The target is a sigma-70 family RNA polymerase sigma factor from Eubacteriales, possibly a single domain of it: MDIGKEAFCDYIEQYQRRMFRVARGILYHDEDAEDAVGESILKAYEKRNQLKNPDKFRPWIMKIVVHESYRIARKRGRTDYLEDSPGTEIPTEDSHYELWDLVNTLDEEFRVVTILFYYEDLSLKEIGMILDIPVGTVKSRLTRARAKLKHLI

The starting binder is a nanobody (VHH) of 125 residues: QVQLVESGGGSVQAGGSLRLSCAASGNISSVKTMGWFRQGPGKEREGVASILTRLGSTYYTDSVKGRFTISQDNAKNTIYLQMNSLKPEDTAMYFCAGSPLFLITLKRPSDFDYWGRGTQVTVSS

A model of the two together, with the target as the first chain:
């Protein structure tokens, strides 16, 4: 696939805030999530010719974001709260702000599939590919995430 | 709200050097990319150099590669443009710009939300 610089930047402009939301679901600090997004954009630009179908840009870029976020998380080891924790992320303009707070209470494996499915509108198959897990595991994690969220309400 | 103030412009003979500065103030944590644009007489505003402020990655338009260097001092919230081997073609009003987006190209001034008033650079033969 032959994405030019302008077209790539147009895609990134559309997705930067969504990429941040995914990264923030993995990383506790806004600065780390911003670094994950920035590194993902640089890496994606270098590898843009690996994308065979432009319709697959969304799952492709989200896979890069997830991998960069986990790389940063592993470098940090145990993550502790710091006094400069920024609190809540970039506000979304939709009606899901209260849901976002509840989603952040989920354990990471449930939180990530929930963000990818409900906020990013990715298919179960795409999520499985992004996370390198079987589709059945994605489905069971979403079912358990919904049950956990009902319990918290 | 971000304010950008350029300084360091002036007149110089061809082959000379100048260093531009751009001090940023206000909500600077929201700025992901900073850079320099220039506009010569009768020409469109064009990108010169940019930097991803937290990551340090830099980008240059082809006509300035090897001659110009963008850098930053995060403690002072200031970026610099070191301009060496100046040519008459470099004569322009130079503008500092900032964007809340991570930008890896300089093609579209519309991607930048914050602009300084500019500083004139004149290179005589």

Residues are numbered sequentially along each chain, without an antibody numbering scheme. All structures and binding outcomes here are computational estimates, and none has been measured.

The site is a helical surface of the target, with a hydrophobic patch (Phe8, Cys9, Val37, Ile41, Leu42, Tyr45) and acidic residues on either side (Glu6, Asp10 and Glu13; Glu31, Glu34, Asp35 and Glu39). The binder reaches it through its three variable loops. Lys32 in CDR1 and Arg54 in CDR2 form salt bridges with the target's Glu34 and Asp35, respectively. CDR3 lays Leu101, Phe102, Ile104 and Thr105 against the helices and pairs Arg108 with the target's Asp10 and Glu13.

Every substitution is made in the binder. Each trial is built on and compared with the parent sequence, meaning the best design so far.

## Trial 1: Phe102Tyr and Ile104Leu

Computationally, the binder carrying Phe102Tyr and Ile104Leu binds comparably to the parent sequence, which stays in place. Tyr102 keeps the backbone hydrogen bond to the target's Gln16 and the ring contacts with Gln16, Val37, Gly38 and Ile41, and it trades contact with Glu34 for a hydrogen bond to that residue's backbone. Leu104 still meets the target's Phe8 and Tyr45 and adds Cys9 and Ile41. Elsewhere, the binder's Leu55 reaches the target's Leu42, and its Lys107 forms a salt bridge with Glu6. These additions bring no net predicted gain.

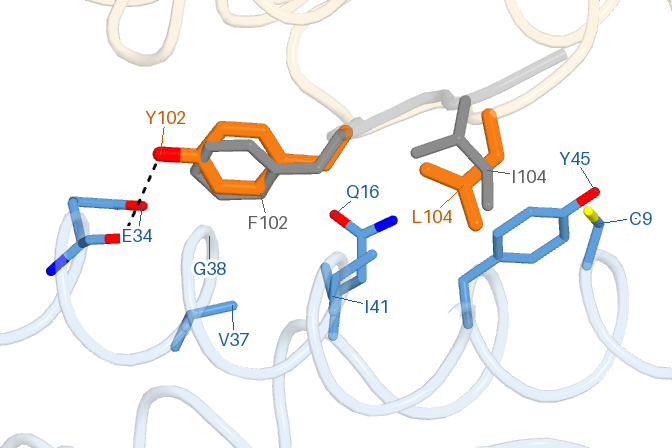
Phe102Tyr and Ile104Leu near the target's Gln16, Glu34, Ile41 and Tyr45, with old side chains in gray, new ones in orange and target residues in blue. These views use one predicted model apiece and draw its polar contacts as dashes; the text follows the consensus of the predictions, so the two can differ.

## Trial 2: Ile104Thr

The predicted consequence of Ile104Thr is greatly weakened binding, so the parent sequence stands. Ile104 in CDR3 rests against the target's aromatic Phe8 and Tyr45, whereas the variant cannot be placed reliably on the target. Threonine is branched like isoleucine, but smaller and polar. Since leucine was tolerated in trial 1, this position probably needs hydrophobic bulk more than one exact shape.

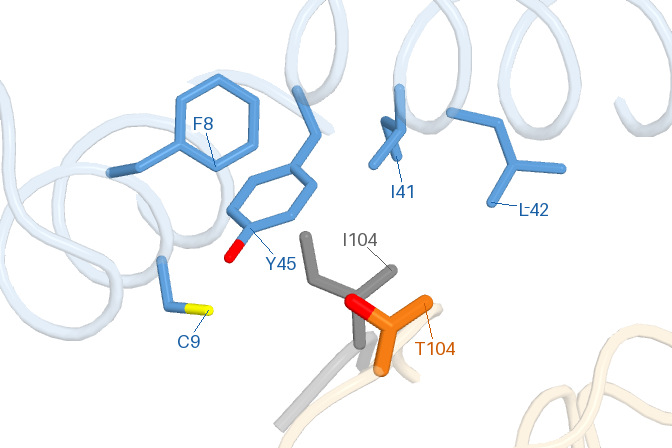
Ile104Thr laid onto the parent's pose, near the target's Phe8, Ile41 and Tyr45.

## Trial 3: Leu101Asn

Predicted affinity for the Leu101Asn variant goes down, and the substitution is dropped. Leu101 in CDR3 lies along the target's Glu13 and Gln16, but with asparagine the model finds no dependable binding arrangement. Both target residues have polar tips on nonpolar stems, which leucine may cover better than a small amide can.

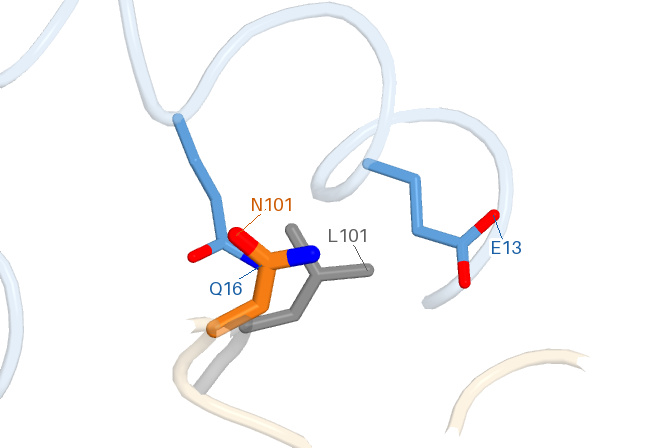
Leu101Asn beside the target's Glu13 and Gln16.

## Trial 4: Arg108Tyr

Computed affinity following Arg108Tyr turns out much lower, leaving the parent sequence unchanged. Arg108 in CDR3 forms salt bridges with the target's Asp10 and Glu13. The variant's position on the target is uncertain, but a neutral ring cannot supply that charge pairing, which likely explains the loss.

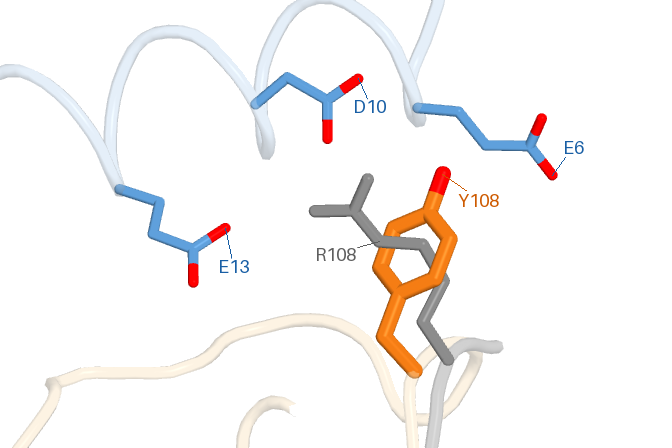
Arg108Tyr near the target's Glu6, Asp10 and Glu13.

## Trial 5: Leu52Phe and Thr105Ser

Modeling suggests that, with Leu52Phe and Thr105Ser, the binder gains affinity, and this variant becomes the parent sequence. In CDR2, Leu52 only grazes the target's Leu42, while the larger Phe52 sits against it. In CDR3, Ser105 keeps threonine's contact with the target's Cys9 but gives up Lys5. The binder's Leu55 also gains contact with Glu39, and its Lys32 loses the salt bridge to Glu34. Better coverage of Leu42 is a plausible cause, though neither substitution is tested alone.

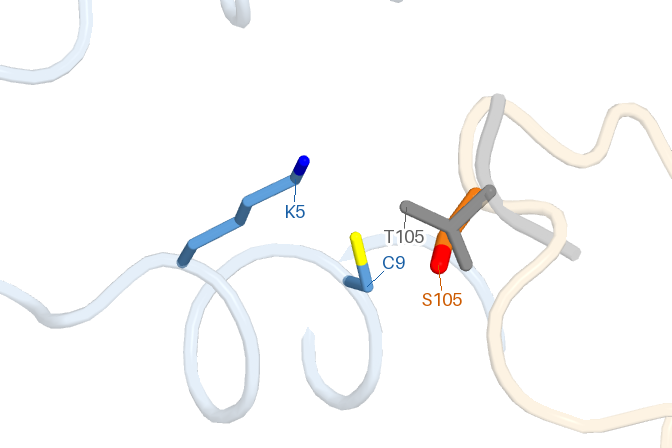
Thr105Ser beside the target's Lys5 and Cys9.

## Trial 6: Leu55Pro and Phe102Tyr

Under Leu55Pro and Phe102Tyr, predicted affinity moves downward, and neither is kept. Leu55 in CDR2 lies over the target's Asp35, Gly38 and Glu39, and proline loses Asp35. Tyr102 keeps the ring's contacts and adds hydrogen bonds to the target's Glu34. The binder's Lys32 regains its salt bridge and Phe52 reaches the target's Ile41, but Arg54 loses the salt bridge to Glu31 that it has in the parent sequence. Because tyrosine was tolerated in trial 1, proline is the likelier culprit, perhaps by constraining the loop next to Arg54.

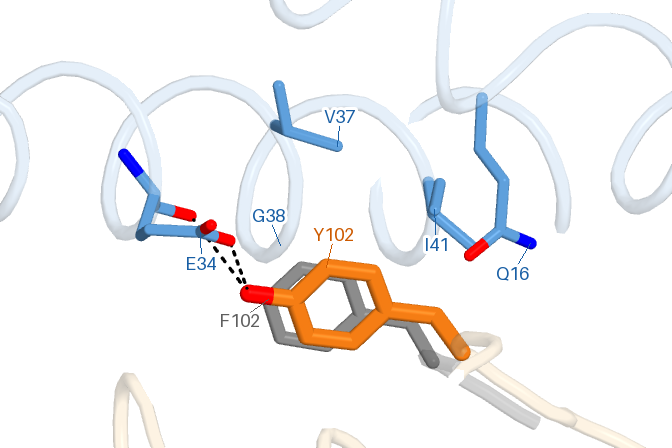
Phe102Tyr among the target's Gln16, Glu34, Val37, Gly38 and Ile41.

## Trial 7: Ser105Tyr and Asp111His

The binder carrying Ser105Tyr and Asp111His compares very unfavorably with the parent sequence in predicted binding and is set aside. Ser105 touches the target's Cys9, and Asp111, also in CDR3, sits near the like-charged Glu13. The variant has no trustworthy bound model. Removing a repulsion might seem helpful, but tyrosine may crowd position 105, or aspartate may support the loop's shape. This pair cannot distinguish those possibilities.

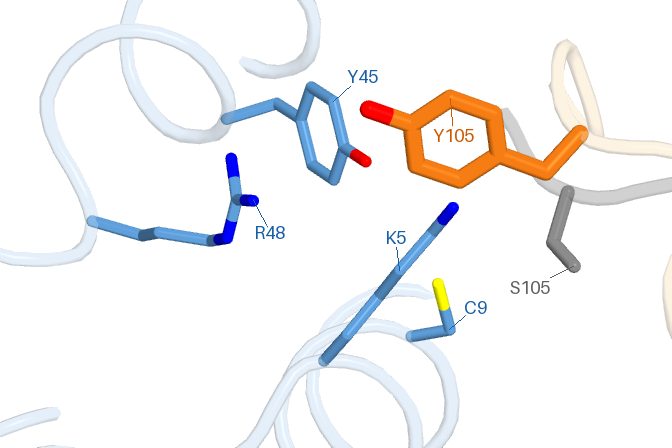
Ser105Tyr laid onto the parent's pose, near the target's Lys5, Cys9, Tyr45 and Arg48.

## Trial 8: Ser57Ile and Leu103His

The expected consequence of Ser57Ile and Leu103His is much weaker binding, so the parent sequence remains. Ser57 in CDR2 contacts the target's Leu42, and Leu103 in CDR3 contacts its Glu13. Isoleucine adds bulk and histidine adds polarity, but the variant cannot be positioned with confidence, and this trial alone does not show which matters.

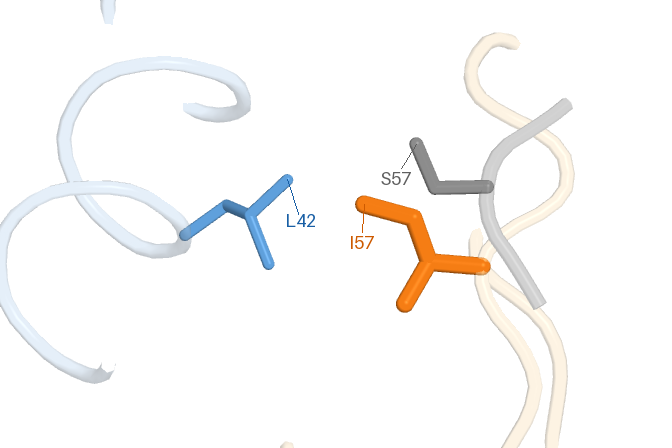
Ser57Ile beside the target's Leu42.

## Trial 9: Leu55Phe and Ile104Thr

Predicted affinity for the variant with Leu55Phe and Ile104Thr goes down sharply, and both are discarded. In the current parent sequence, Leu55 covers the target's Asp35, Gly38 and Glu39, and Ile104 nestles among Phe8, Cys9, Ile41 and Tyr45. The new contacts cannot be read reliably. Ile104Thr caused a large predicted loss by itself in trial 2, so it could account for this one, leaving the effect of Phe55 unclear.

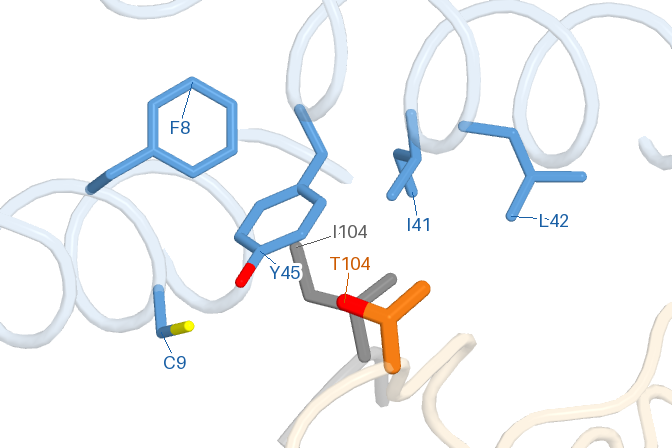
Ile104Thr laid onto the parent's pose, near the target's Phe8, Cys9, Ile41 and Tyr45.

## Trial 10: Leu55Phe and Leu101Ile

Modeled affinity following Leu55Phe and Leu101Ile turns out far lower, and the parent sequence holds. Phe55 meets the same target residues as leucine, and the binder's Lys32 regains its salt bridge to Glu34. Ile101 keeps the target's Glu13 but loses Gln16. Together with trial 3, this hints that leucine's shape matters at 101. Still, the contacts change too little to explain so large a drop, and Phe55 may contribute.

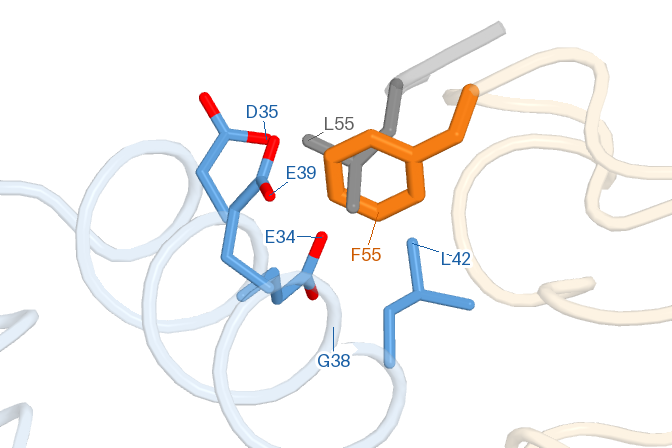
Leu55Phe near the target's Asp35, Gly38 and Glu39.

## Trial 11: Leu103His

Modeling suggests that, with Leu103His alone, the binder loses much of its affinity, so the substitution is not kept. Leu103 lies against the target's Glu13, whereas histidine makes no consistent target contact. The binder's Leu101 loses Glu13 as well, suggesting that Leu103 helps hold this part of CDR3 in place. This substitution could also explain trial 8, so the effect of Ser57Ile remains unknown.

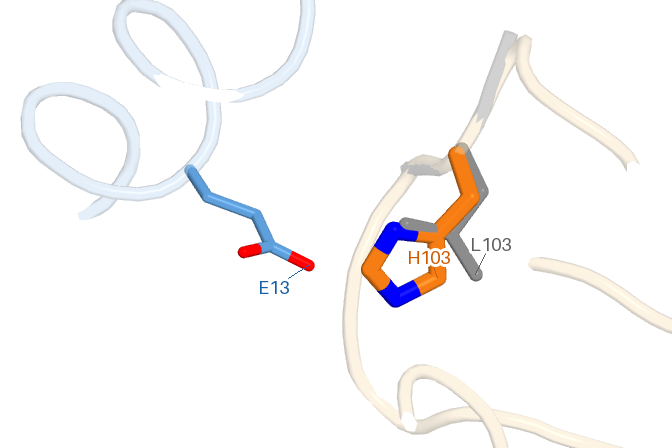
Leu103His near the target's Glu13.

## Trial 12: Leu55Asn and Arg108Leu

Under Leu55Asn and Arg108Leu, computed affinity moves steeply downward, and the parent sequence is retained. No convincing complex emerges. Asparagine puts a polar group where Leu55 covers the target's Gly38, and leucine at 108 cannot form salt bridges with Asp10 and Glu13. The lost charge echoes trial 4, though both substitutions may play a part.

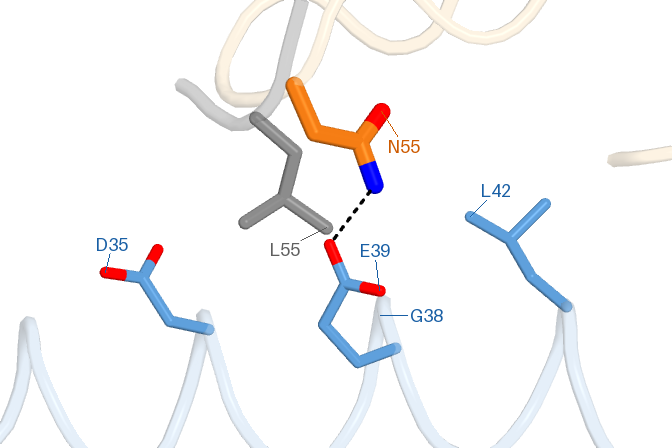
Leu55Asn near the target's Asp35, Gly38, Glu39 and Leu42.

## Trial 13: Tyr59Leu

Computationally, the binder carrying Tyr59Leu binds better than the parent sequence and replaces it. Tyr59 in CDR2 only brushes the target's Lys5, and leucine has no persistent target contact. The contacts therefore do not explain the gain. A smaller side chain might let neighboring residues settle better, but that is conjecture.

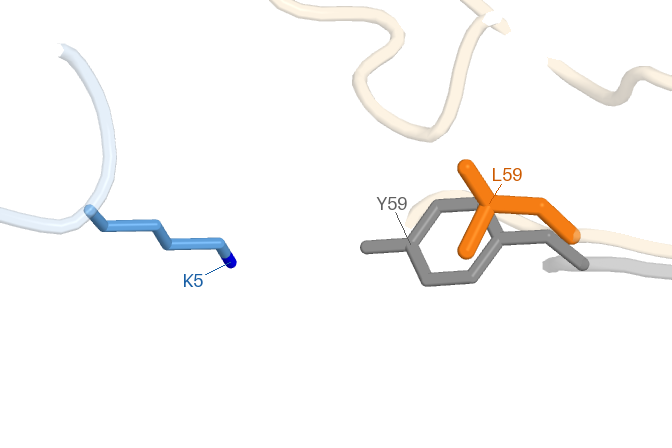
Tyr59Leu near the target's Lys5.

## Trial 14: Phe102Thr

The predicted consequence of Phe102Thr is severely weakened binding, and the parent sequence stays. Phe102 spreads across the target's Gln16, Glu34, Val37, Gly38 and Ile41, while the variant's binding mode is unresolved. Glycine has no side chain, so Gly38 leaves a hollow in the helix surface. Phenylalanine or tyrosine can cover it, but threonine is probably too small.

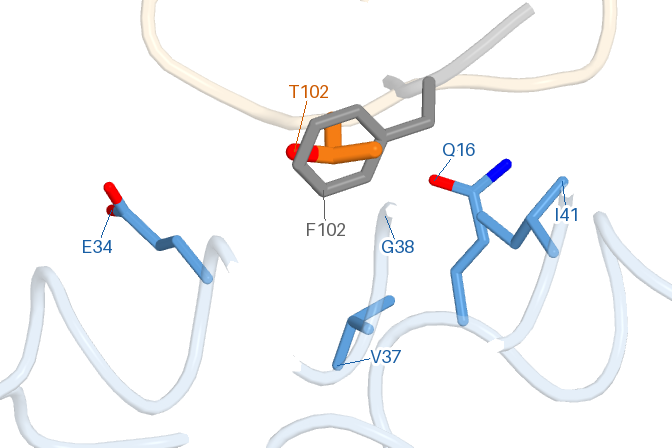
Phe102Thr among the target's Gln16, Glu34, Val37, Gly38 and Ile41.

## Trial 15: Phe52Val and Leu55Ile

Predicted affinity for the variant with Phe52Val and Leu55Ile falls a long way, and neither is carried forward. The model cannot settle on a placement. Valine may be too short to meet the target's Leu42 as Phe52 does, and isoleucine, which branches nearer the backbone, may fit over Gly38 less well than Leu55. Either could be responsible.

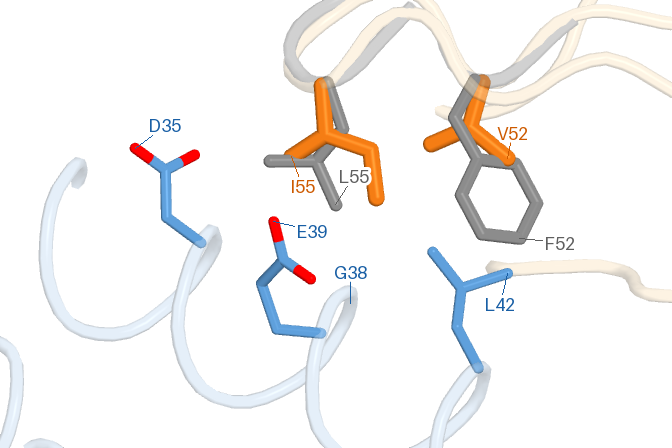
Leu55Ile and Phe52Val laid onto the parent's pose, near the target's Asp35, Gly38, Glu39 and Leu42.

## Trial 16: Arg54Tyr

Computed affinity following Arg54Tyr turns out much lower, so arginine stays. Arg54 in CDR2 lies against the target's Glu31 and forms salt bridges with Glu31 and Asp35. Tyrosine makes only glancing contact with them. As at position 108, an acidic patch appears to need a long, positively charged partner.

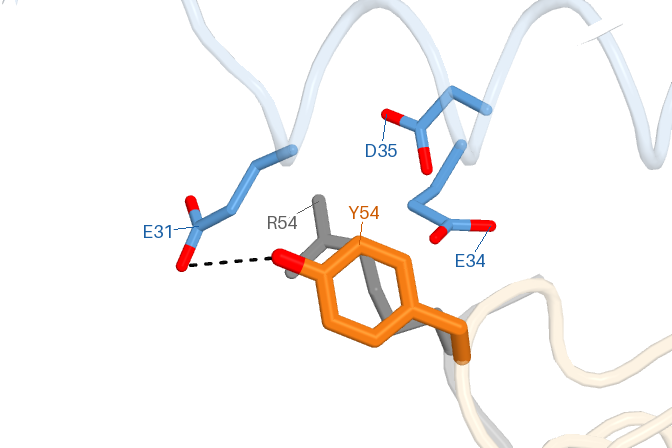
Arg54Tyr near the target's Glu31, Glu34 and Asp35.

## Trial 17: Phe52His and Asp111Gly

Modeling suggests that, with Phe52His and Asp111Gly, the binder loses a great deal of affinity, and the parent sequence stands. The variant's contacts are too uncertain to describe. Histidine is a more polar partner than phenylalanine for the target's Leu42, while glycine removes the like charge near Glu13 but may loosen CDR3. As in trial 7, the effect of replacing Asp111 is not isolated.

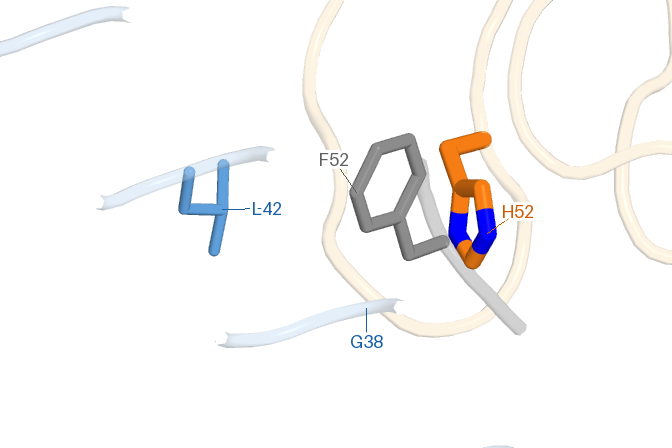
Phe52His near the target's Gly38 and Leu42.

## What the predictions favor

The best design overall comes from trial 13 and carries Leu52Phe, Tyr59Leu and Thr105Ser. It is predicted to bind far better than the starting design, with moderate confidence in the modeled interface.

Its sequence is: QVQLVESGGGSVQAGGSLRLSCAASGNISSVKTMGWFRQGPGKEREGVASIFTRLGSTLYTDSVKGRFTISQDNAKNTIYLQMNSLKPEDTAMYFCAGSPLFLISLKRPSDFDYWGRGTQVTVSS

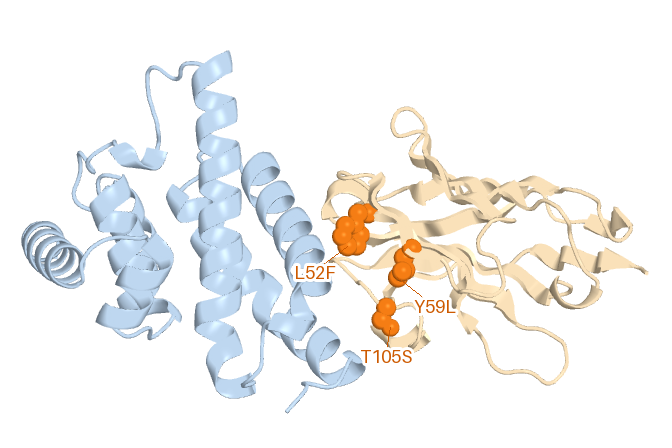
The final complex, with the target in pale blue, the binder in pale orange and side chains that differ from the start as orange spheres.

The predictions favor a hydrophobic CDR3 segment flanked by positive charges. Binder position 102 suits an aromatic ring over the target's Val37, Gly38 and Ile41, and position 104 suits isoleucine, or probably leucine, against Phe8 and Tyr45. Leucines at 101 and 103 cover Glu13, with Leu101 also reaching Gln16. On the flanks, Arg54 pairs with the target's Glu31 and Asp35, and Arg108 with Asp10 and Glu13.

Leucine is favored over tyrosine at binder position 59, for reasons the contacts leave open. Evidence from paired substitutions is less direct, but it points to phenylalanine at 52 against the target's Leu42, leucine at 55 over Gly38, and a small residue at 105 beside Cys9.

The predictions argue against smaller or more polar residues in the binder's 101 to 104 segment, and against neutral replacements for Arg54 or Arg108. They also give no support to replacing Asp111 merely because it sits near a like charge, or to assuming that an extra hydrogen bond or salt bridge makes a better design.